# Designing a minibinder for a BMC domain-containing protein

The binder covers a mixed surface on its target, a BMC domain-containing protein. The site takes in several strands, the loops around them and parts of nearby helices, with phenylalanines and leucines lying among charged side chains and exposed backbone groups.

Target sequence: MTSRAIGIIESSSVAMGFLIGDTMVKAANTELLLLRTICSGKFVALVGGEVAAVKSSVEAGIEAAAHTLIDSFVIPNVHESVFKAIKGACDFTKPDALGIVEAFSVASLIEGADAAVKAANIELIEIRLAMALGGKAYCTMTGSVSNVREAVEAAARIIGEKGLLVNSVVIPSPKPEIFKEII

Starting binder, 94 residues: SKEEKLKKLAKELVKKIKKFVERKFGVKPKEENLKEFEKAILQFLKEHALGMSKKEAIEKLEKNGEFLDARVDYLFGVPITLAERKELFKELKN

Backbone model:
């Protein structure tokens, strides 16, 4: 079985967030990818798995969230490298151009990262979600300058269409010490 | 002009959302953040609602609830739930 979808629930309650996460993984055969607070007292629960299982987990999570529900998403057909980048399993080290895309929401960043890796031959380095910077998220990627530009443009377009793009940057020849701070 | 109508709508929406946030959360949004919010709403309306009626434009914004939630949280520090967003949009449509 291949983990191919990501399910997301955002709650206004930390306590309910833990219940939501537990409910989601009990409701179907899904993997817990992230369970943590983000700024402004929100709580995010991410699960991954087969799309039908993820949909079931999200449905159960919505019910558990009740009045604390902020939003819910199911993102199907997510590229495998997105899962690795969320888990921090980045260890690939032939740095070239560096791309960074920053979004106002977790869900839009995940959609953007997926679009980026599908649009061009790049490697996702890291996806940092739900940091203490107003709930913003970002991803970093590397590859040839032309591939990184294409990937960043694809991500920025999808995120920007939702009005959720914070910034995007391409650094064609970054100094090696920049990569050390990321990797 | 179509652009003037969207500017007027964006200002109206910011005013209503400000009052809602003040009433529901007891916070007073900073003026600079209200200006940034107005720009974000105007840009969204230009990209997705150009040529639409006021009602249609508000419905377009409602269907993109993630935009509103994320921007209000970032700029004003308050997490709006789905139920609260539904209440807000009932008020915006009046």
């Amino acid at each position: 079985m291949t983990s191919r979808a990501i399910g997301i629930i955002e709650s206004s309650s930390v306590a309910m967030g833990f219940l939501i996460g537990d409910t989601m993984v009990k409701a179907a055969n899904t993997e817990l990818l992230l369970l943590r607070t983000i700024c402004s007292g929100k709580f995010v629960a991410l699960v991954g798995g087969e799309v039908a299982a993820v949909k079931s987990s999200v449905e159960a999570g919505i019910e558990a969230a009740a009045h604390t529900l902020i939003d819910s998403f199911v993102i199907p057909n997510v590229h495998e490298s997105v899962f690795k980048a969320i888990k921090g399993a980045c260890d690939f080290t032939k740095p070239d151009a560096l791309g960074i895309v920053e979004a106002f929401s977790v869900a839009s960043l995940i959609e953007g990262a997926d679009a980026a890796v599908k649009a061009a031959n790049i490697e996702l380095i890291e996806i940092r979600l739900a940091m203490a910077l107003g709930g913003k998220a970002y991803c970093t990627m590397t590859g040839s300058v032309s591939n990184v530009r294409e990937a960043v443009e694809a991500a920025a377009r999808i995120i920007g269409e939702k009005g959720l793009l914070v910034n995007s940057v391409v650094i064609p020849s970054p100094k090696p010490e920049i990569f050390k701070e990321i990797i | 002009s179509k652009e003037e109508k969207l500017k007027k709508l964006a200002k109206e929406l910011v005013k209503k959302i400000k009052k809602f946030v003040e009433r529901k959360f007891g916070v007073k949004p900073k003026e600079e953040n209200l200006k940034e919010f107005e720009k974000a709403i105007l840009q969204f309306l230009k990209e997705h609602a150009l040529g639409m009626s006021k009602k249609e434009a508000i419905e377009k914004l409602e269907k993109n609830g993630e935009f509103l939630d994320a921007r209000v949280d970032y700029l004003f520090g308050v997490p709006i739930t789905l139920a609260e967003r539904k209440e807000l949009f009932k008020e915006l449509k009046n």

All structures here are computer models, and every effect on binding is predicted from their interfaces rather than measured.

The binder's helix 4 lies across the site. Its E66 packs against target F73, S105 and L164, while A70, R71 and Y74 gather around target F104, and D73 pairs with target K42. Helix 2 reaches target E161, and helix 5 meets target residues 69 to 71. Mutations are always in the binder, and each variant is built on the template, the best design so far.

## 1. F44→Y

F44→Y, in helix 2, gives higher predicted affinity than the starting design. The phenylalanine only grazes target K162, whereas the tyrosine packs against it. A ring with a polar hydroxyl may be a better neighbour for lysine, whose hydrocarbon stem ends in a charge. Y44 joins the template.

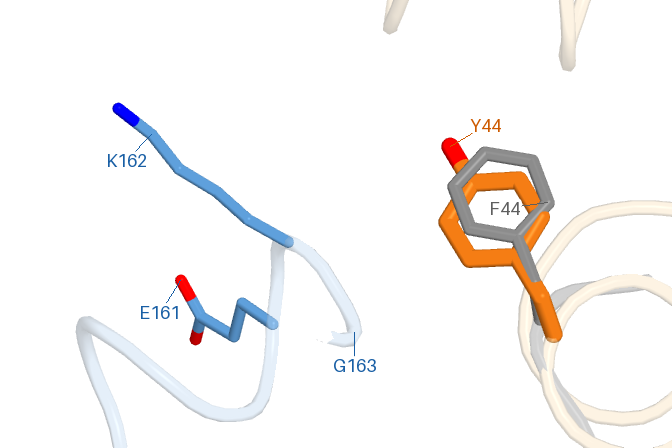
F44→Y beside target E161, K162 and G163, with the old side chain gray, the new one orange and target residues blue. Each close-up shows one of several predicted models, with close polar atoms joined by dashes; a bond that most other predictions lack is treated as absent in the text.

## 2. H48→N, E66→I, R71→K

With H48→N in helix 2 and E66→I and R71→K in helix 4, predicted affinity is far lower. In the template, H48 and R71 hydrogen-bond to the target backbone at E161 and G163, respectively. E66 hydrogen-bonds to target S105 and forms a salt bridge with target K162.

The variant cannot be placed reliably, so its contacts are unknown. Isoleucine cannot make glutamate's polar interactions, and lysine lacks the flat head that may help arginine lie against target F104, but no single mutation can be blamed. The template stays.

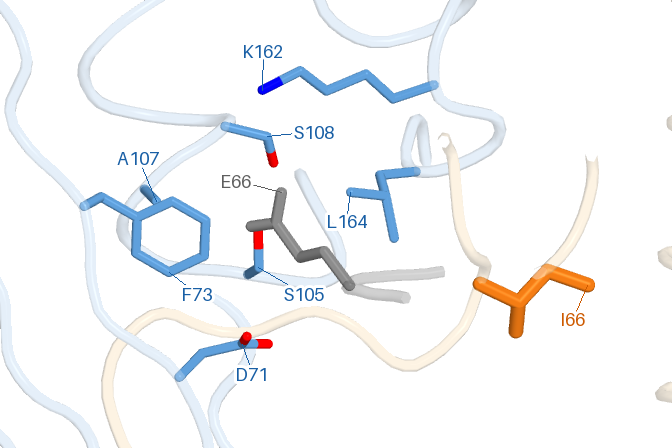
E66→I laid onto the template's pose, near target F73, S105, K162 and L164.

## 3. N64→E, E66→I, L82→Y

Combining N64→E, E66→I and L82→Y also makes predicted affinity much lower, and the variant is dropped. N64, in the loop before helix 4, hydrogen-bonds to the backbone of target K162. L82, in helix 5, rests against target L69 and shares a backbone hydrogen bond with it.

No dependable bound arrangement emerges. Suspicion falls on E66→I, shared with the previous variant, although losing asparagine's hydrogen-bond donor or adding a bulky tyrosine could also matter.

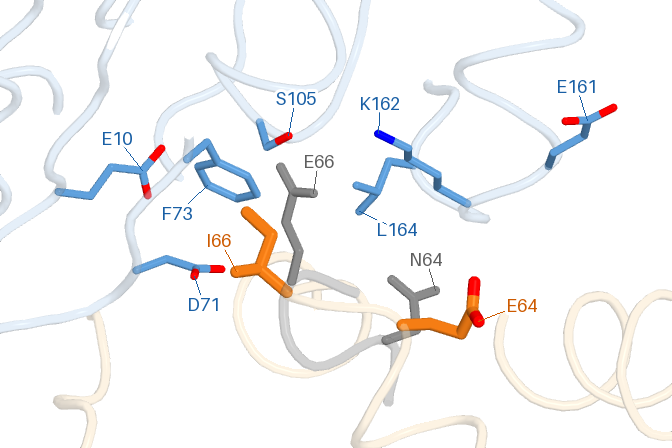
E66→I and N64→E, with target F73, S105, E161, K162 and L164.

## 4. E47→L, E66→K, L82→M

Predicted affinity is lower for E47→L, E66→K and L82→M together. In helix 2, L47 gains packing against target E161, and M82 preserves leucine's contacts with target L69. K66 keeps the packing of E66 but exchanges its polar bonds to target S105 and K162 for salt bridges to target E10 and D71. Binder D69 also loses its packing against target I70.

New salt bridges evidently need not repay what is given up, though the mutations cannot be judged separately. None is kept.

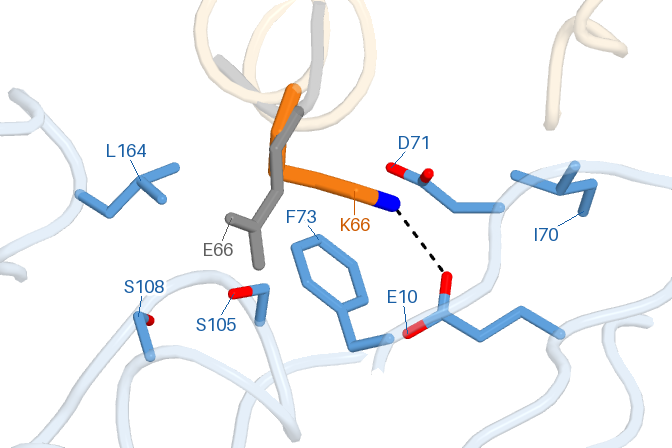
E66→K among target E10, D71, F73, S105 and L164.

## 5. E47→L, H48→N, L75→Y

The variant carrying E47→L, H48→N and L75→Y has higher predicted affinity. L47, like the glutamate before it, only brushes target G160. N48 retains the hydrogen bond to the backbone of target E161 without histidine's packing, and position 75 in helix 4 has no lasting target contact either way.

Elsewhere, binder D69 gains a salt bridge to target K42 and is no longer close to the like-charged target D71, while E66 loses its bridge to target K162. Better charge pairing at position 69 may help, but the contacts give no clear explanation. All three mutations enter the template.

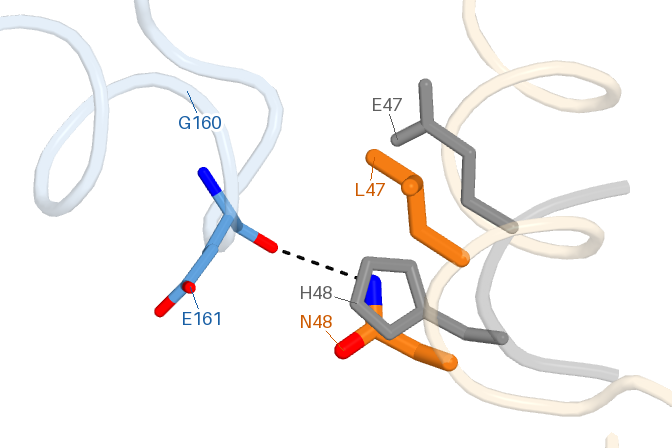
H48→N and E47→L beside target G160 and E161.

## 6. Y44→E, R71→I, P79→T

Y44→E, R71→I and P79→T leave predicted affinity far lower. Each replaces a contacting residue: Y44 lies against target K162, R71 engages target F104 and G163, and P79, in the loop after helix 4, touches target K42.

The variant's placement is uncertain. Plausible costs include the missing aromatic ring, isoleucine's lack of a side-chain hydrogen-bond donor and a looser loop without proline. The template is unchanged.

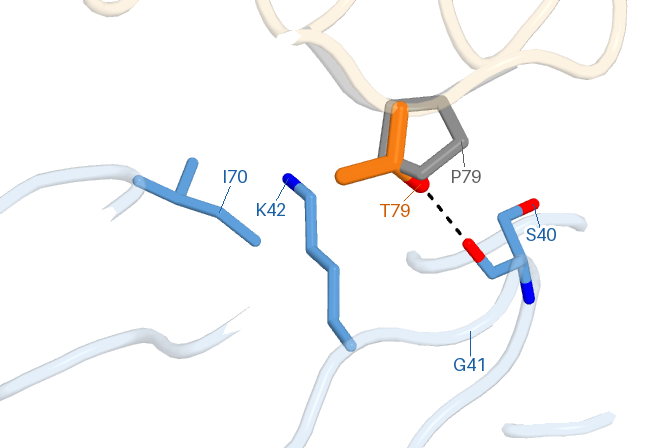
P79→T near target S40, G41, K42 and I70.

## 7. D69→E, Y74→M, P79→W

For D69→E, Y74→M and P79→W, predicted affinity is again much lower. In the template, D69 pairs with target K42 but sits near the acidic target E10, Y74 packs against target F104 and K136, and P79 also meets target K42.

Without a trustworthy model of the complex, the reasons remain guesses. A longer acid might approach target E10, methionine gives up a flat ring, and tryptophan may be too large for proline's place. These mutations are set aside.

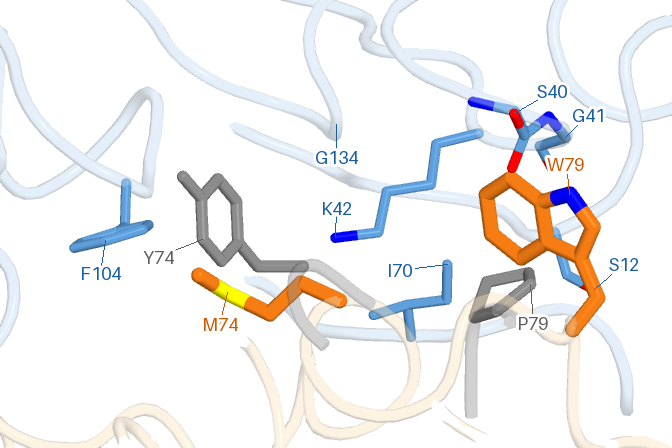
P79→W and Y74→M laid onto the template's pose, with target S12, S40, K42 and F104.

## 8. L47→F, E66→I, D73→S

Introducing L47→F, E66→I and D73→S gives far lower predicted affinity, so the template stands. L47 is peripheral, but E66 hydrogen-bonds to target S105 and the backbone of target S108, and D73 forms a salt bridge with target K42.

The variant finds no convincing position on the target, perhaps because two well-connected acids are removed together. All three variants containing I66 fare this way, although each carries other mutations too.

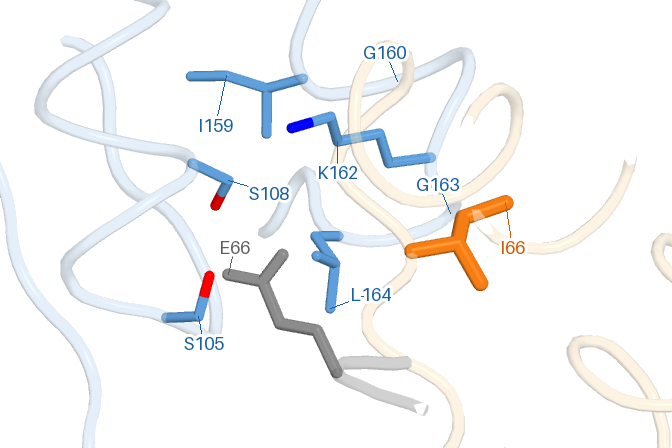
E66→I laid onto the template's pose, beside target S105, S108, K162 and L164.

## 9. R71→F, I80→E

The pair R71→F and I80→E has lower predicted affinity. F71 still packs against target F104 but cannot supply arginine's hydrogen bond to the backbone of target G163. Loop position 80 scarcely reaches target I70 with either side chain.

Other shifts are mixed: E66 regains its bridge to target K162 and P79 meets target S12, but D69 again approaches target D71. The lost hydrogen bond is a plausible cause, though E80 may contribute. Neither mutation is retained.

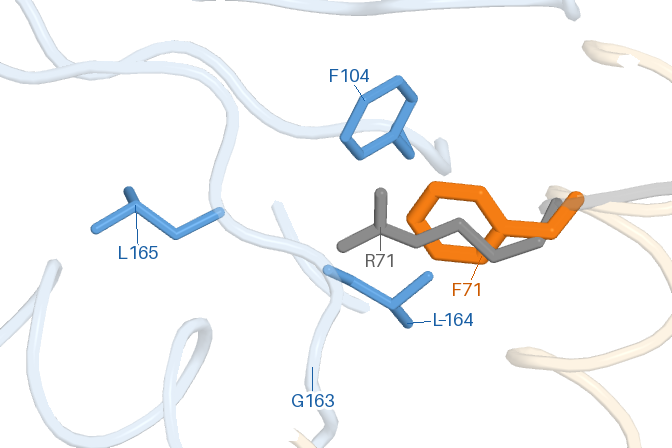
R71→F with target F104, G163, L164 and L165.

## 10. F67→M, A70→I, R85→Y

Predicted affinity is far lower after F67→M, A70→I and R85→Y. In the template's helix 4, F67 covers target G163 and A70 sits against target F104. From helix 5, R85 hydrogen-bonds to the backbone of target I70 and forms a salt bridge with target D71.

The new contacts cannot be assigned with confidence. Branched isoleucine may crowd a space that suits alanine, and tyrosine lacks the charge to pair with an aspartate. The variant is discarded.

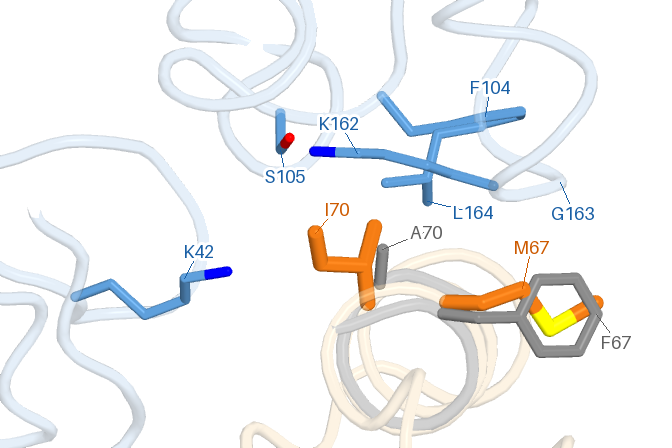
A70→I and F67→M near target F104, S105, G163 and L164.

## 11. Y44→Q, N48→H, G65→N

Y44→Q, N48→H and G65→N leave predicted affinity essentially unchanged. Q44 trades packing against target K162 for packing against target G163 and a hydrogen bond to the backbone of target E161. H48 keeps its position's bond to that backbone, and position 65 in helix 4 still only skims target D71.

L47 gains contact with target E161, while D69 moves near the like charge of target D71. Gains and losses may cancel, and the existing template is kept.

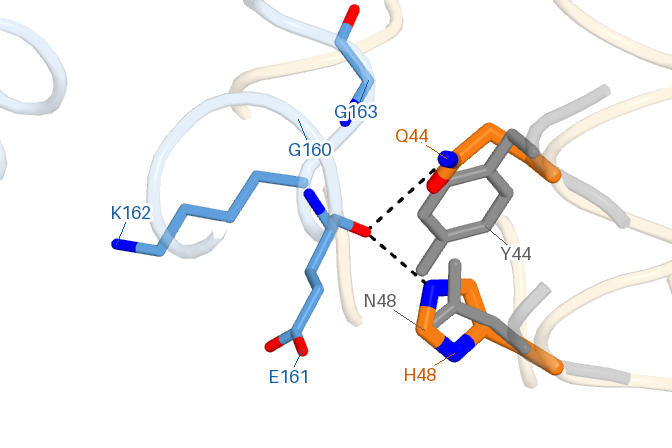
Y44→Q and N48→H along target G160, E161, K162 and G163.

## 12. I80→G

On its own, I80→G makes predicted affinity far lower. The contacts do not explain this: both residues have only marginal contact with target I70, and P79 even gains packing against target S40.

Glycine may make the loop between helices 4 and 5 too flexible, or remove support within the binder. Either would fit the smaller loss in the variant with E80, which still has a side chain. I80 stays.

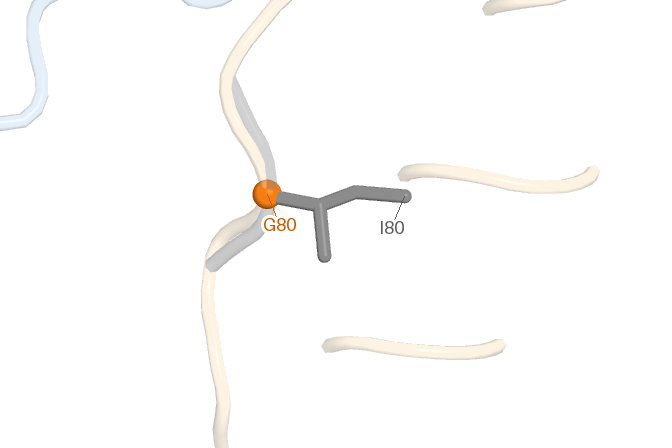
I80→G, with no target residue close enough to be drawn.

## 13. K5→A, K39→E, Y74→H

Together, K5→A, K39→E and Y74→H give higher predicted affinity. Binder positions 5 and 39, in helices 1 and 2, make no persistent target contact before or after. H74 keeps tyrosine's packing against target F104 but loses that against target K136, and D69 comes close to target D71.

These contacts do not account for the gain. A smaller ring might fit more easily, or the binder's altered charge might help indirectly. All three mutations are carried forward.

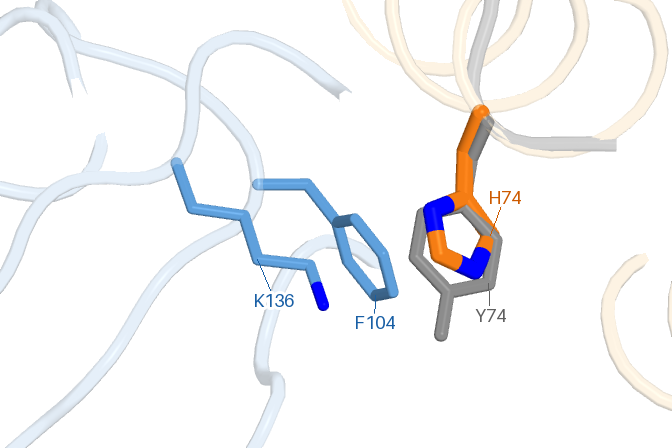
Y74→H beside target F104 and K136.

## 14. K46→V, D69→S

Predicted affinity is higher with K46→V and D69→S. Neither residue at position 46, in helix 2, holds a contact with the target. D69 packs against target I70 but puts a negative charge beside target D71, whereas S69 gives up that packing and hydrogen-bonds to the target aspartate. P79 also gains contact with target S12.

Replacing repulsion with a hydrogen bond is the likeliest explanation, although the serine is not tested alone. This variant becomes the template.

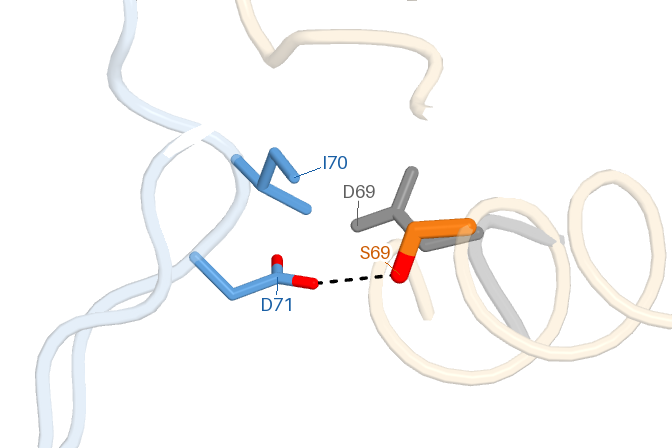
D69→S next to target I70 and D71.

## 15. Y44→F, F67→W

Y44→F with F67→W results in much lower predicted affinity. W67 keeps the packing against target G163, adds a hydrogen bond to its backbone and reaches target L164. However, F44 has no stable target contact, and binder N48, N64 and E66 lose their hydrogen bonds to the target backbone at E161, K162 and S108, respectively.

The larger ring may gain its contacts by displacing its neighbours, and the return to F44 undoes an earlier improvement. The template is retained.

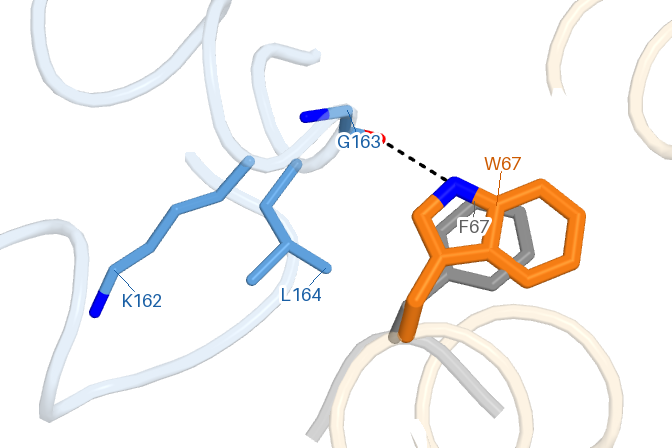
F67→W against target K162, G163 and L164.

## The final design

Variant 14 is the best overall, with far higher predicted affinity than the start and a confidently modelled interface. It carries K5→A, K39→E, F44→Y, K46→V, E47→L, H48→N, D69→S, Y74→H and L75→Y.

Final sequence: SKEEALKKLAKELVKKIKKFVERKFGVKPKEENLKEFEEAILQYLVLNALGMSKKEAIEKLEKNGEFLSARVDHYFGVPITLAERKELFKELKN

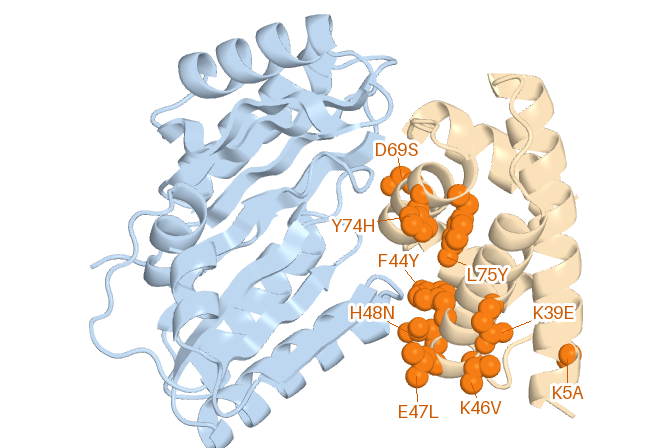
The whole final complex, with the target pale blue, the binder pale orange and side chains that differ from the start as orange spheres.

## What this target wants from a binder

The predictions favor an interface centred on binder helix 4. Glutamate at 66 combines packing with polar bonds to target S105, S108 and K162. Small A70, a ring at 74 and R71 surround target F104, with the arginine also bonding to the backbone of target G163, which F67 covers. An acid at 73 complements target K42, while a small neutral hydrogen-bond donor at 69 and arginine at 85 suit target D71. Most of these preferences are inferred from combined mutations.

At the edges, tyrosine is favored over phenylalanine at 44, and asparagine or histidine at 48, together with N64, bonds to the target backbone. P79, T81 and L82 supply packing on the other flank.

The predictions argue against glycine at 80 and, less directly, against isoleucine or lysine at 66, an acid at 69, extra bulk at 67 or 70, and replacing R71. They favor changes that preserve the hydrogen bonds to the target's exposed backbone.